A surface that mixes helices with an exposed strand poses a double chemical problem: a binder must satisfy backbone hydrogen-bonding groups while accommodating charged and aromatic side chains nearby. Here that surface belonged to the bacterial autoinducer 2-degrading protein LsrG, and the binder was a 125-residue nanobody. All structures and binding effects described here were computed, not measured.

Target sequence: MYVVTVVFQVKPANAADFRASVLAQAQNSLQREPACKRFDVCFDPQSPERVFLYELYDDRAAFDAHTQTEHFAQFSAAVEGWVEDKTLSFWHLD

Starting nanobody: QVQLQESGGGTVQPGGSLKLSCSAAPEIIYAALAMGWFRQAPGQEREFVAGIGWARGITYYADSVKGRFTISRDNAMNAVYLQMNSVKAEDTAVYYCAASSRSREDYSPEEFSYWGQGTQVTVSS

A model of the two together, with the target as the first chain:
Amino acid sequence: MYVVTVVFQVKPANAADFRASVLAQAQNSLQREPACKRFDVCFDPQSPERVFLYELYDDRAAFDAHTQTEHFAQFSAAVEGWVEDKTLSFWHLD
Amino acid sequence: QVQLQESGGGTVQPGGSLKLSCSAAPEIIYAALAMGWFRQAPGQEREFVAGIGWARGITYYADSVKGRFTISRDNAMNAVYLQMNSVKAEDTAVYYCAASSRSREDYSPEEFSYWGQGTQVTVSS
Repeated sequence: MYVVTVVFQVKPANAADFRASVLAQAQNSLQREPACKRFDVCFDPQSPERVFLYELYDDRAAFDAHTQTEHFAQFSAAVEGWVEDKTLSFWHLD
Repeated sequence: QVQLQESGGGTVQPGGSLKLSCSAAPEIIYAALAMGWFRQAPGQEREFVAGIGWARGITYYADSVKGRFTISRDNAMNAVYLQMNSVKAEDTAVYYCAASSRSREDYSPEEFSYWGQGTQVTVSS
């Protein structure tokens, strides 16, 4: 299976709004993408502006399809001005 | 694995037009907060040309290209374009597509983590 991990560093003033938006995005992916098997949203207990995502897809093609969804486009546009940094890593789950 | 791929470079006459394309792997699209074009002439440092905020499509231009060049994106094709109009001899350079996962406070090369291999543009009579 295909794994994507994301660490967001958000502007402190927007951390609460980002939290609401990223939780909605996680729910949208789980509800609307049959090939999205897991979408965990984790918050740093020491730093409310630091957010970790663990995303699990059936394969690479499922991840490619995720990047083309309307709900991903809407989430990305909503949060773009709030994010200072975004770090991705890609993995295989055997 | 190629993450960013430029195309469309070549020779163009002064006052002419040329369109550059950059295709991006989905990982880059998911990582990117901004994409842009840089250029480097022989013996010069790499300089910013144009940038676009990936999600909102807000565009930025170096003063030297304002009114002549247009950056655009196609999210369905995972592509960014640079339309070069009214080209001048000083536009001769290798043009690089780049992507940033950081905020756009500074369009310096240091803020961009992903780079293409470059495409040559030559403006000659």

Numbering is sequential along each chain, not by an antibody scheme. Mutations always refer to the binder, and each design was made from and compared with the current lead, initially the starting nanobody.

## Design 1

Ser103Asn changed a CDR3 residue that lay against target Glu84 and paired with its backbone. The mutation was predicted to spare affinity and was not retained. Asparagine kept the pairing and added hydrogen bonds to the target backbone at Glu80 and Val83, without evident benefit.

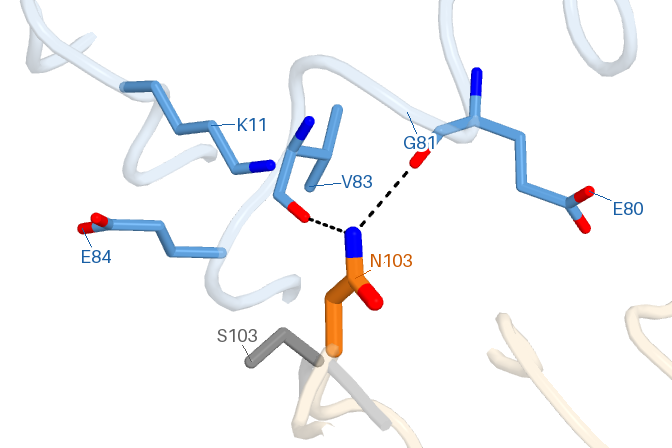
Ser103Asn near target Glu80, Val83 and Glu84, with the old side chain gray, the new one orange and target residues blue. Only one of the repeated predictions is pictured each time, with dashes for its possible hydrogen bonds; some don't hold up in repeat predictions, and the text doesn't count them.

## Design 2

Glu27Asp, Arg56Ser and Glu111Asp were combined. On the target, Glu27 (CDR1) had formed a salt bridge with Arg60 and touched Phe90, Arg56 (CDR2) had engaged Ala77 and Glu80, and Glu111 (CDR3) had no lasting partner. The set was predicted to stabilize binding and became the current lead. Asp27 kept its partners, while Ser56 exchanged the Ala77 contacts for a side-chain hydrogen bond to Glu80. No mutation could be credited individually.

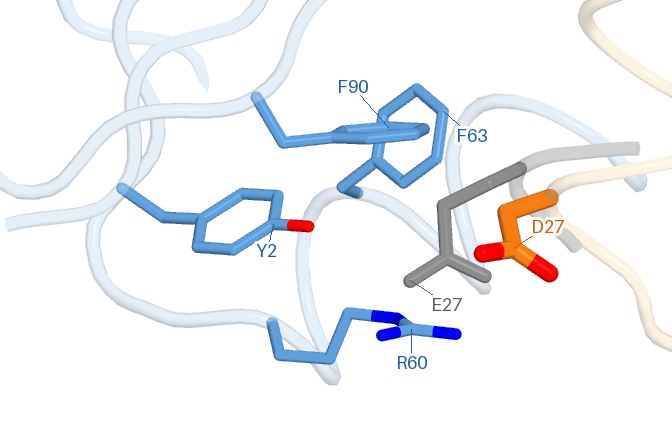
Glu27Asp beside target Arg60, Phe63 and Phe90.

## Design 3

Ser103Asp replaced a serine that now only grazed target Glu80, Val83 and Glu84. The result was a worse predicted binder. Aspartate formed a salt bridge with target Lys11, but repulsion from the nearby glutamates may have outweighed it.

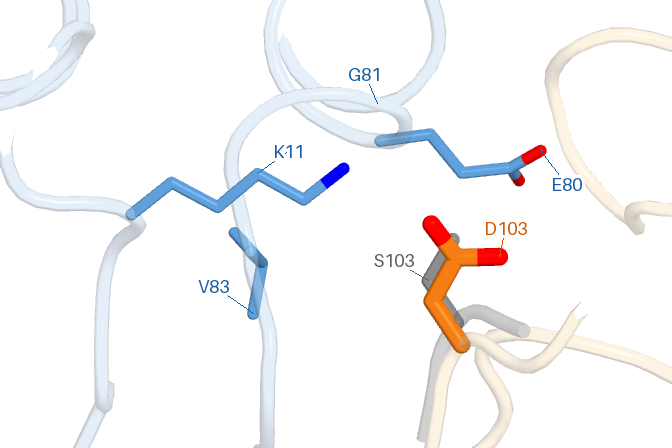
Ser103Asp near target Lys11, Glu80 and Val83.

## Design 4

Ala31Glu altered a CDR1 residue resting on target Leu88. Predicted binding held steady, and the lead was unchanged. Glutamate reached target Thr87 and the Leu88 backbone, but binder Asp27 and Tyr30 lost contact with target Phe90 and Leu88, respectively, suggesting an even trade.

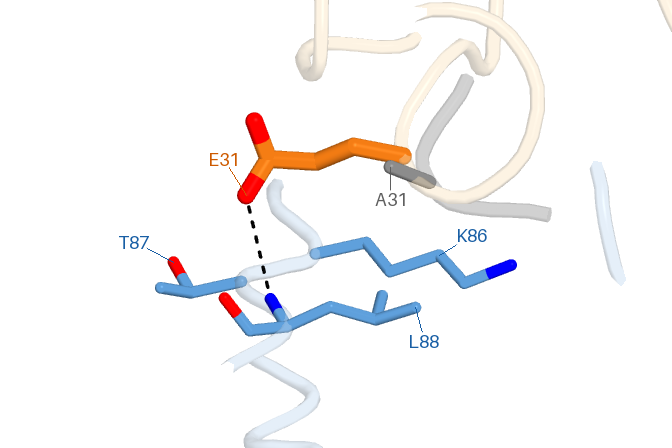
Ala31Glu beside target Lys86, Thr87 and Leu88.

## Design 5

Ala34Ile enlarged a CDR1 residue with no persistent target contact. Swapped into the current lead, it greatly boosted predicted binding and was carried forward. Isoleucine also stayed clear of the target, so contacts did not explain the gain. Its branched, nonpolar side chain may have supported the loops from within.

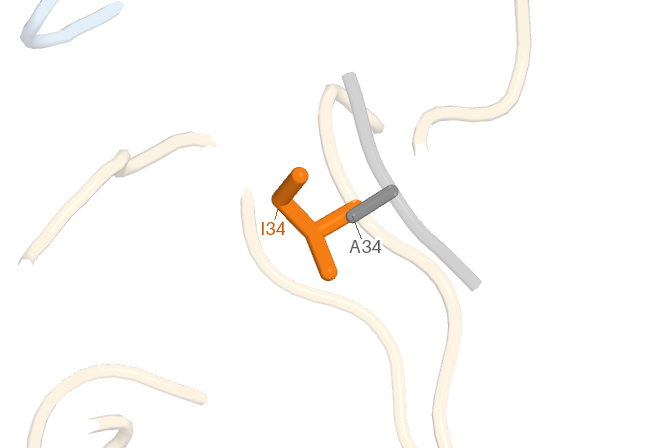
Ala34Ile, with no target residue close enough to draw.

## Design 6

Leu33Trp replaced a CDR1 leucine nestled against target Val83 and Lys86. The mutation severely compromised predicted affinity, and no reliable binding mode emerged. The rigid indole was probably too large for this space.

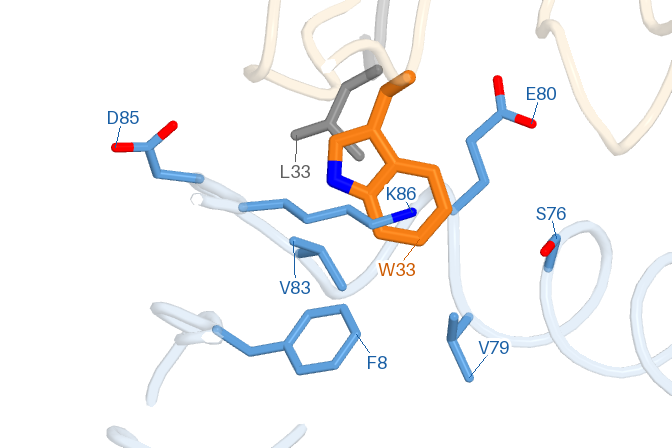
Leu33Trp among target Phe8, Val79, Val83 and Lys86.

## Design 7

Asp27Glu, Gly53Arg and Ser103Asn were combined. Asp27 had contacted target Arg60 and Phe90, Gly53 (CDR2) had skimmed Glu80, and Ser103 had paired with the Glu84 backbone. The computed effect on binding was destabilizing. Positions 27 and 103 kept those partners and Arg53 lay against Glu80, but binder Trp54 lost its backbone bond to that glutamate. Binder Tyr30 also exchanged target Asp64 and Phe90 for Val4 and Glu55, suggesting a disturbed fit.

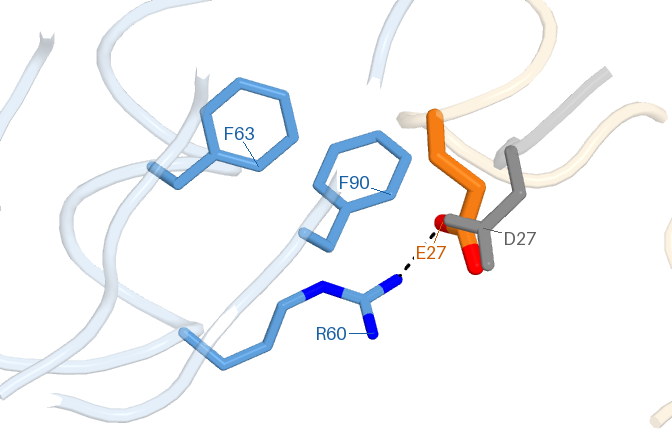
Asp27Glu beside target Arg60, Phe63 and Phe90.

## Design 8

Asp27Gln, Ser56Phe, Arg102His and Arg104Trp replaced residues that had bonded, respectively, to target Arg60, Glu80, Asp85 and the Glu84 backbone. This gave a far worse predicted binder, which could not be placed with confidence. Losing complementary charges while adding aromatic bulk was a plausible cause.

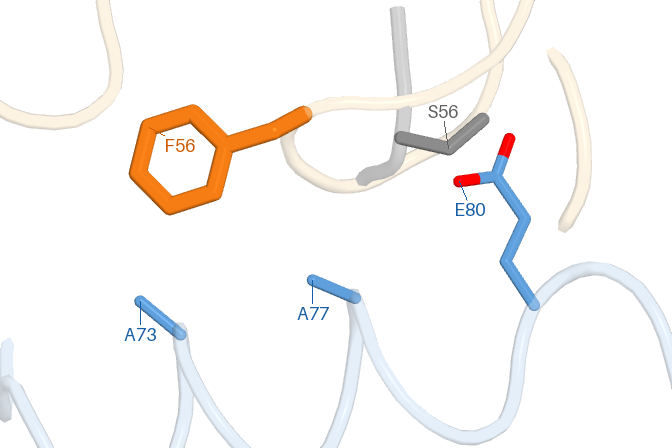
Ser56Phe near target Ala73, Ala77 and Glu80.

## Design 9

Tyr30Arg, Leu33Val, Ser56Arg and Ser103Arg were combined. Tyr30 (CDR1) had lain against target Phe63, Thr67 and Phe90 and hydrogen-bonded to Asp64 and Lys86. Leu33 had touched target Val83 and Lys86, while Ser56 and Ser103 had bonded to Glu80 and Glu84. Predicted binding worsened sharply, leaving no dependable model of the complex. Added positive charge apparently could not make up for lost nonpolar packing, although no mutation was isolated.

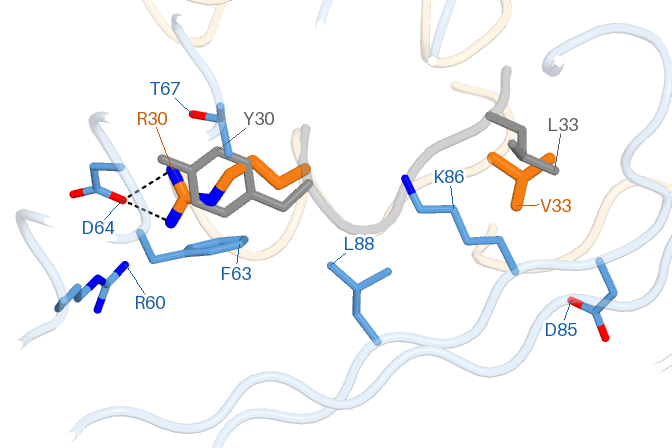
Tyr30Arg and Leu33Val near target Phe63, Asp64, Thr67 and Lys86.

## Design 10

Ala55Leu changed a CDR2 residue that sat against target Ser76 and Ala77, its backbone bonded to Glu80. In the current lead, the change greatly impaired modelled binding, and the nanobody found no convincing placement. So close an approach to the helix probably left no room for leucine.

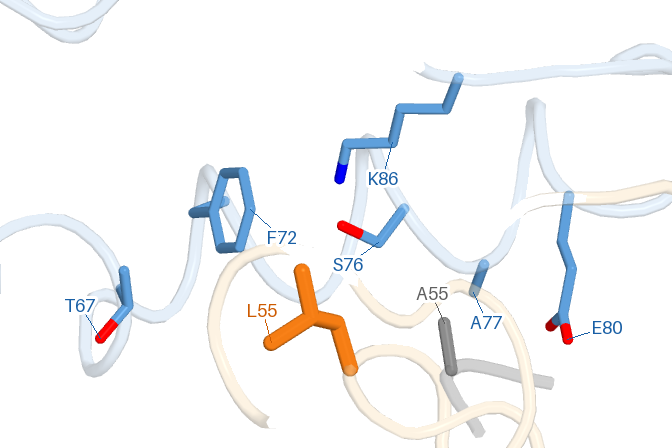
Ala55Leu near target Ser76, Ala77 and Glu80.

## Design 11

Arg102Lys replaced a CDR3 arginine that lay against target Asp85 and formed a salt bridge with it. The mutation spared predicted affinity and was not adopted. Lysine preserved the bridge, suggesting that charge mattered more here than the guanidinium group's shape.

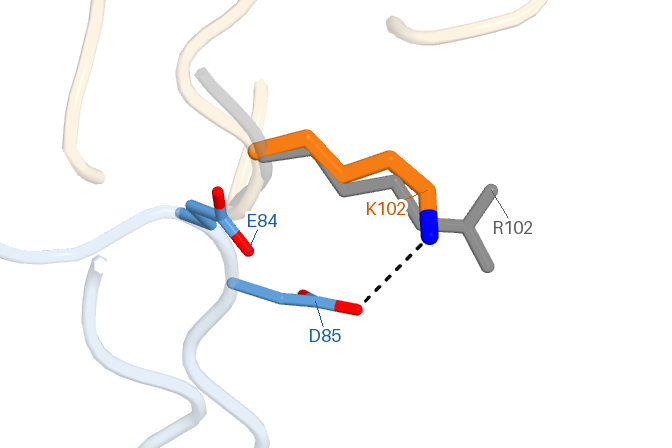
Arg102Lys beside target Glu84 and Asp85.

## Design 12

Gly53Asn, Ala55Leu and Ser101Asn were combined. Gly53 had brushed target Glu80, Ala55 had contacted Ser76, Ala77 and Glu80, and Ser101 (CDR3) had bonded to the Lys86 backbone. The combination was predicted to destabilize binding. The nanobody docked differently: Asn53 had no stable partner, Leu55 met target Phe63, Thr67 and Phe72, and Asn101 paired with Leu88. This shift again suggested that leucine did not fit the original arrangement.

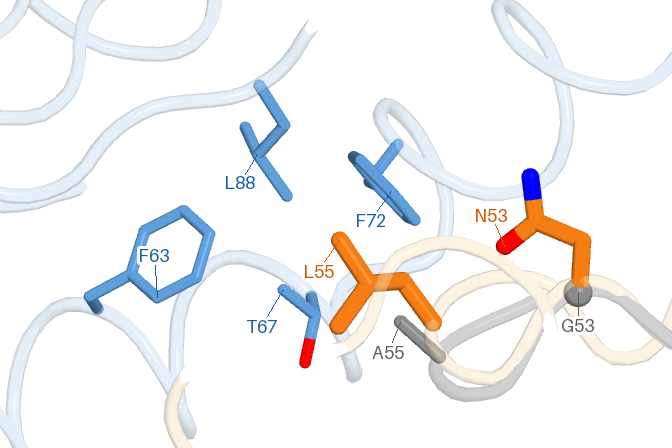
Ala55Leu and Gly53Asn near target Phe63, Thr67, Phe72 and Leu88, with the old binder superposed on the new pose.

## Design 13

Asp27Tyr, Ser101Met and Ser103Thr replaced residues that had engaged, respectively, target Arg60 and Phe90, the Lys86 backbone and the Glu84 backbone. The design was a much worse predicted binder. Backbone pairing survived, and Thr103 bonded to target Val83. However, the Arg60 salt bridge, the side-chain bond to Lys86 and binder Tyr30's contact with Phe90 all disappeared, and any of these losses could have contributed.

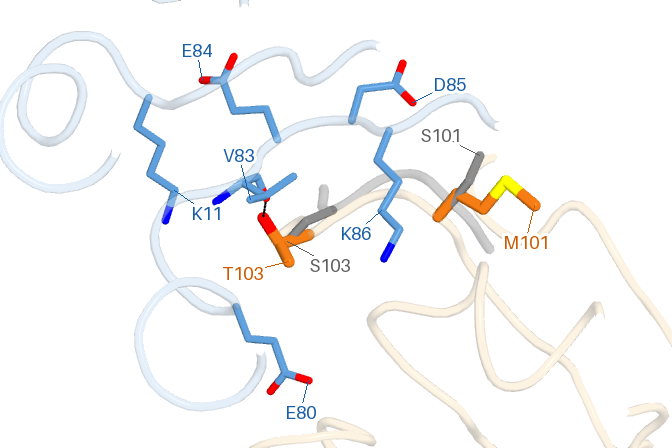
Ser101Met and Ser103Thr near target Val83, Glu84, Asp85 and Lys86.

## Design 14

Ser103Asn was tested alone in the lead carrying Ile34, where serine paired with the target Glu84 backbone. Predicted binding improved, and this became the current lead. Asparagine kept the pairing, and binder Ala32 gained a backbone hydrogen bond to target Lys86. Since the same mutation was neutral in design 1, its benefit appeared indirect and dependent on the surrounding sequence.

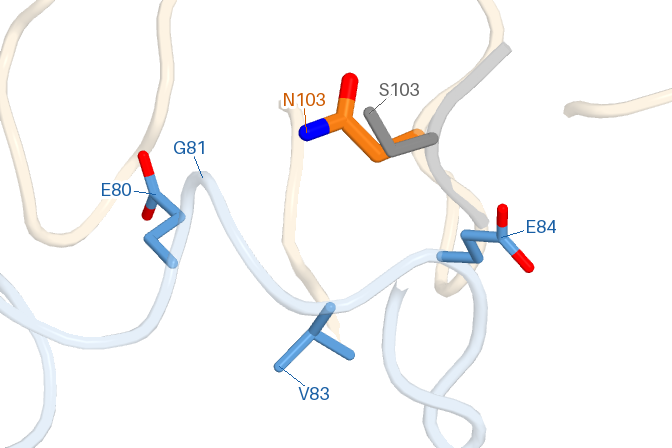
Ser103Asn near target Glu80, Val83 and Glu84.

## Design 15

Tyr30Phe, Ala31Val, Trp54Ile and Asn103Ser were combined. Tyr30 had held the target patch around Phe63 and Asp64, Ala31 had grazed Lys86 and Leu88, and the Trp54 and Asn103 backbones had bonded to Glu80 and Glu84. Introduced into the lead, the changes severely impaired predicted binding, and no credible complex resulted. Loss of the tyrosine hydroxyl or altered loop shapes could have been responsible.

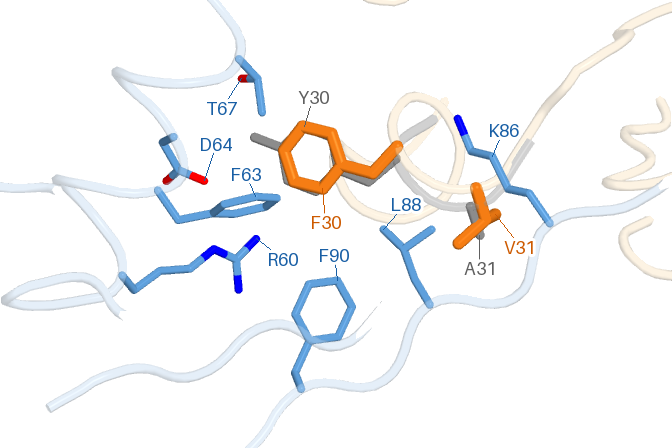
Tyr30Phe and Ala31Val near target Phe63, Asp64, Lys86 and Leu88.

## Design 16

Ala32Glu changed the CDR1 residue whose backbone bonded to target Lys86. The mutation strongly compromised predicted affinity. Glutamate made no sustained target contact, and binder Asp27 and Tyr30 both left target Phe90. The larger, charged side chain may have distorted the loop.

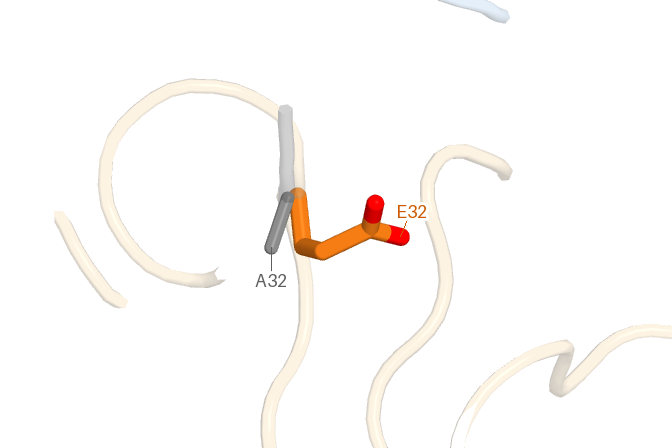
Ala32Glu, with no target residue near enough to draw.

## Design 17

Asp27Glu, Ile34Ala and Ser56Arg restored starting residues. Asp27 had contacted target Arg60 and Phe90, Ile34 had no partner, and Ser56 had bonded to Glu80. The computed effect on binding was strongly destabilizing. Glu27 kept the salt bridge and Arg56 reached target Ala77, but binder Tyr30 shifted as in design 7 and Ala32 lost its bond to target Lys86. Given design 5, removing Ile34 probably contributed.

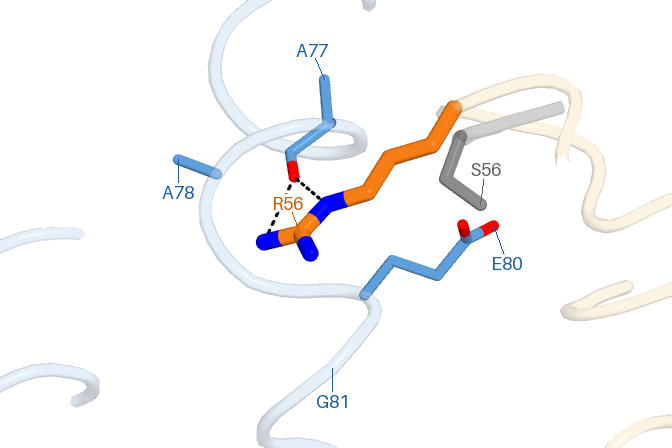
Ser56Arg near target Ala77, Glu80 and Gly81.

## Design 18

Asp27Thr, Tyr30Trp, Ser56Gln and Arg102Lys replaced residues that had bonded, respectively, to target Arg60, Asp64, Glu80 and Asp85. The product was a far worse predicted binder. All these side-chain bonds were lost, and Trp30 exchanged target Phe63 and Phe90 for Phe72. Because Arg102Lys alone had been neutral in an earlier lead, the other mutations were likelier causes.

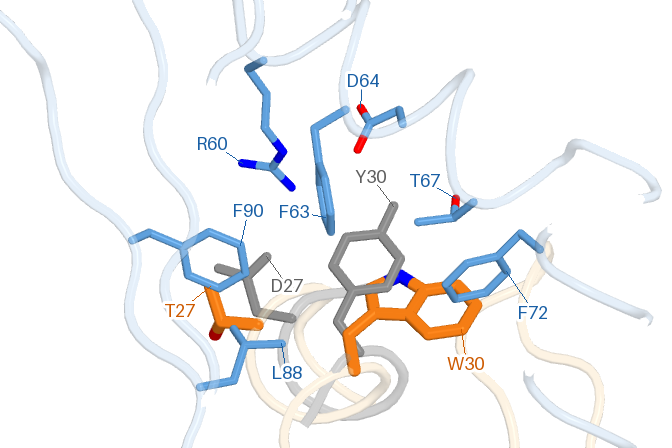
Tyr30Trp and Asp27Thr near target Arg60, Phe63, Phe72 and Phe90.

## Design 19

Pro26Val, Ala55Ser, Ser56Asn and Ser101Arg were combined. Pro26 (CDR1) had grazed target Arg60, Ala55 had contacted Ser76 and Glu80, Ser56 had bonded to Glu80, and Ser101 to the Lys86 backbone. Predicted binding improved, and the design became the lead. Val26 remained peripheral, Ser55 took over the side-chain bond to Glu80, and Asn56 lay against that residue and Ala77. Arg101 kept the backbone pairing while adding a salt bridge to target Asp85 and a hydrogen bond to Thr87. Better polar complementarity was a likely explanation, though the contributions were not separated.

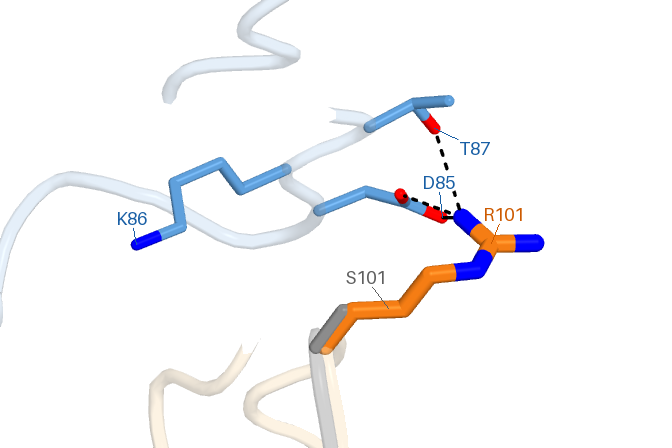
Ser101Arg beside target Asp85, Lys86 and Thr87.

## What the predictions favored

Design 19 was the best overall, with a confidently modelled interface and far better predicted binding than the start. It carried Pro26Val, Glu27Asp, Ala34Ile, Ala55Ser, Arg56Asn, Ser101Arg, Ser103Asn and Glu111Asp.

Final nanobody: QVQLQESGGGTVQPGGSLKLSCSAAVDIIYAALIMGWFRQAPGQEREFVAGIGWSNGITYYADSVKGRFTISRDNAMNAVYLQMNSVKAEDTAVYYCAASRRNREDYSPEDFSYWGQGTQVTVSS

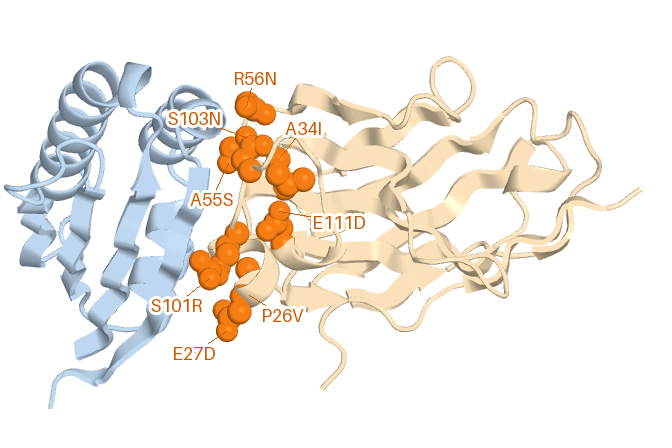
The final complex, with the target pale blue, the binder pale orange and side chains differing from the start as orange spheres.

Along the target strand, the predictions favored backbone pairing of binder positions 101 and 103 with Lys86 and Glu84, positive side chains at 101 and 102 facing Asp85, and neutral asparagine at 103. At the helices, they favored an acid at binder position 27 facing target Arg60, tyrosine at 30 against Phe63, Asp64 and Thr67, and compact polar residues at 55 and 56, with the CDR2 backbone bonded to Glu80. Leucine at 33 suited target Val83 and Lys86, and isoleucine at 34 helped without touching the target.

They disfavored tryptophan at 33, leucine at 55, and acids at 32 or 103. Replacing Tyr30 or removing the charge at 27 also fared poorly, although only in combination with other mutations.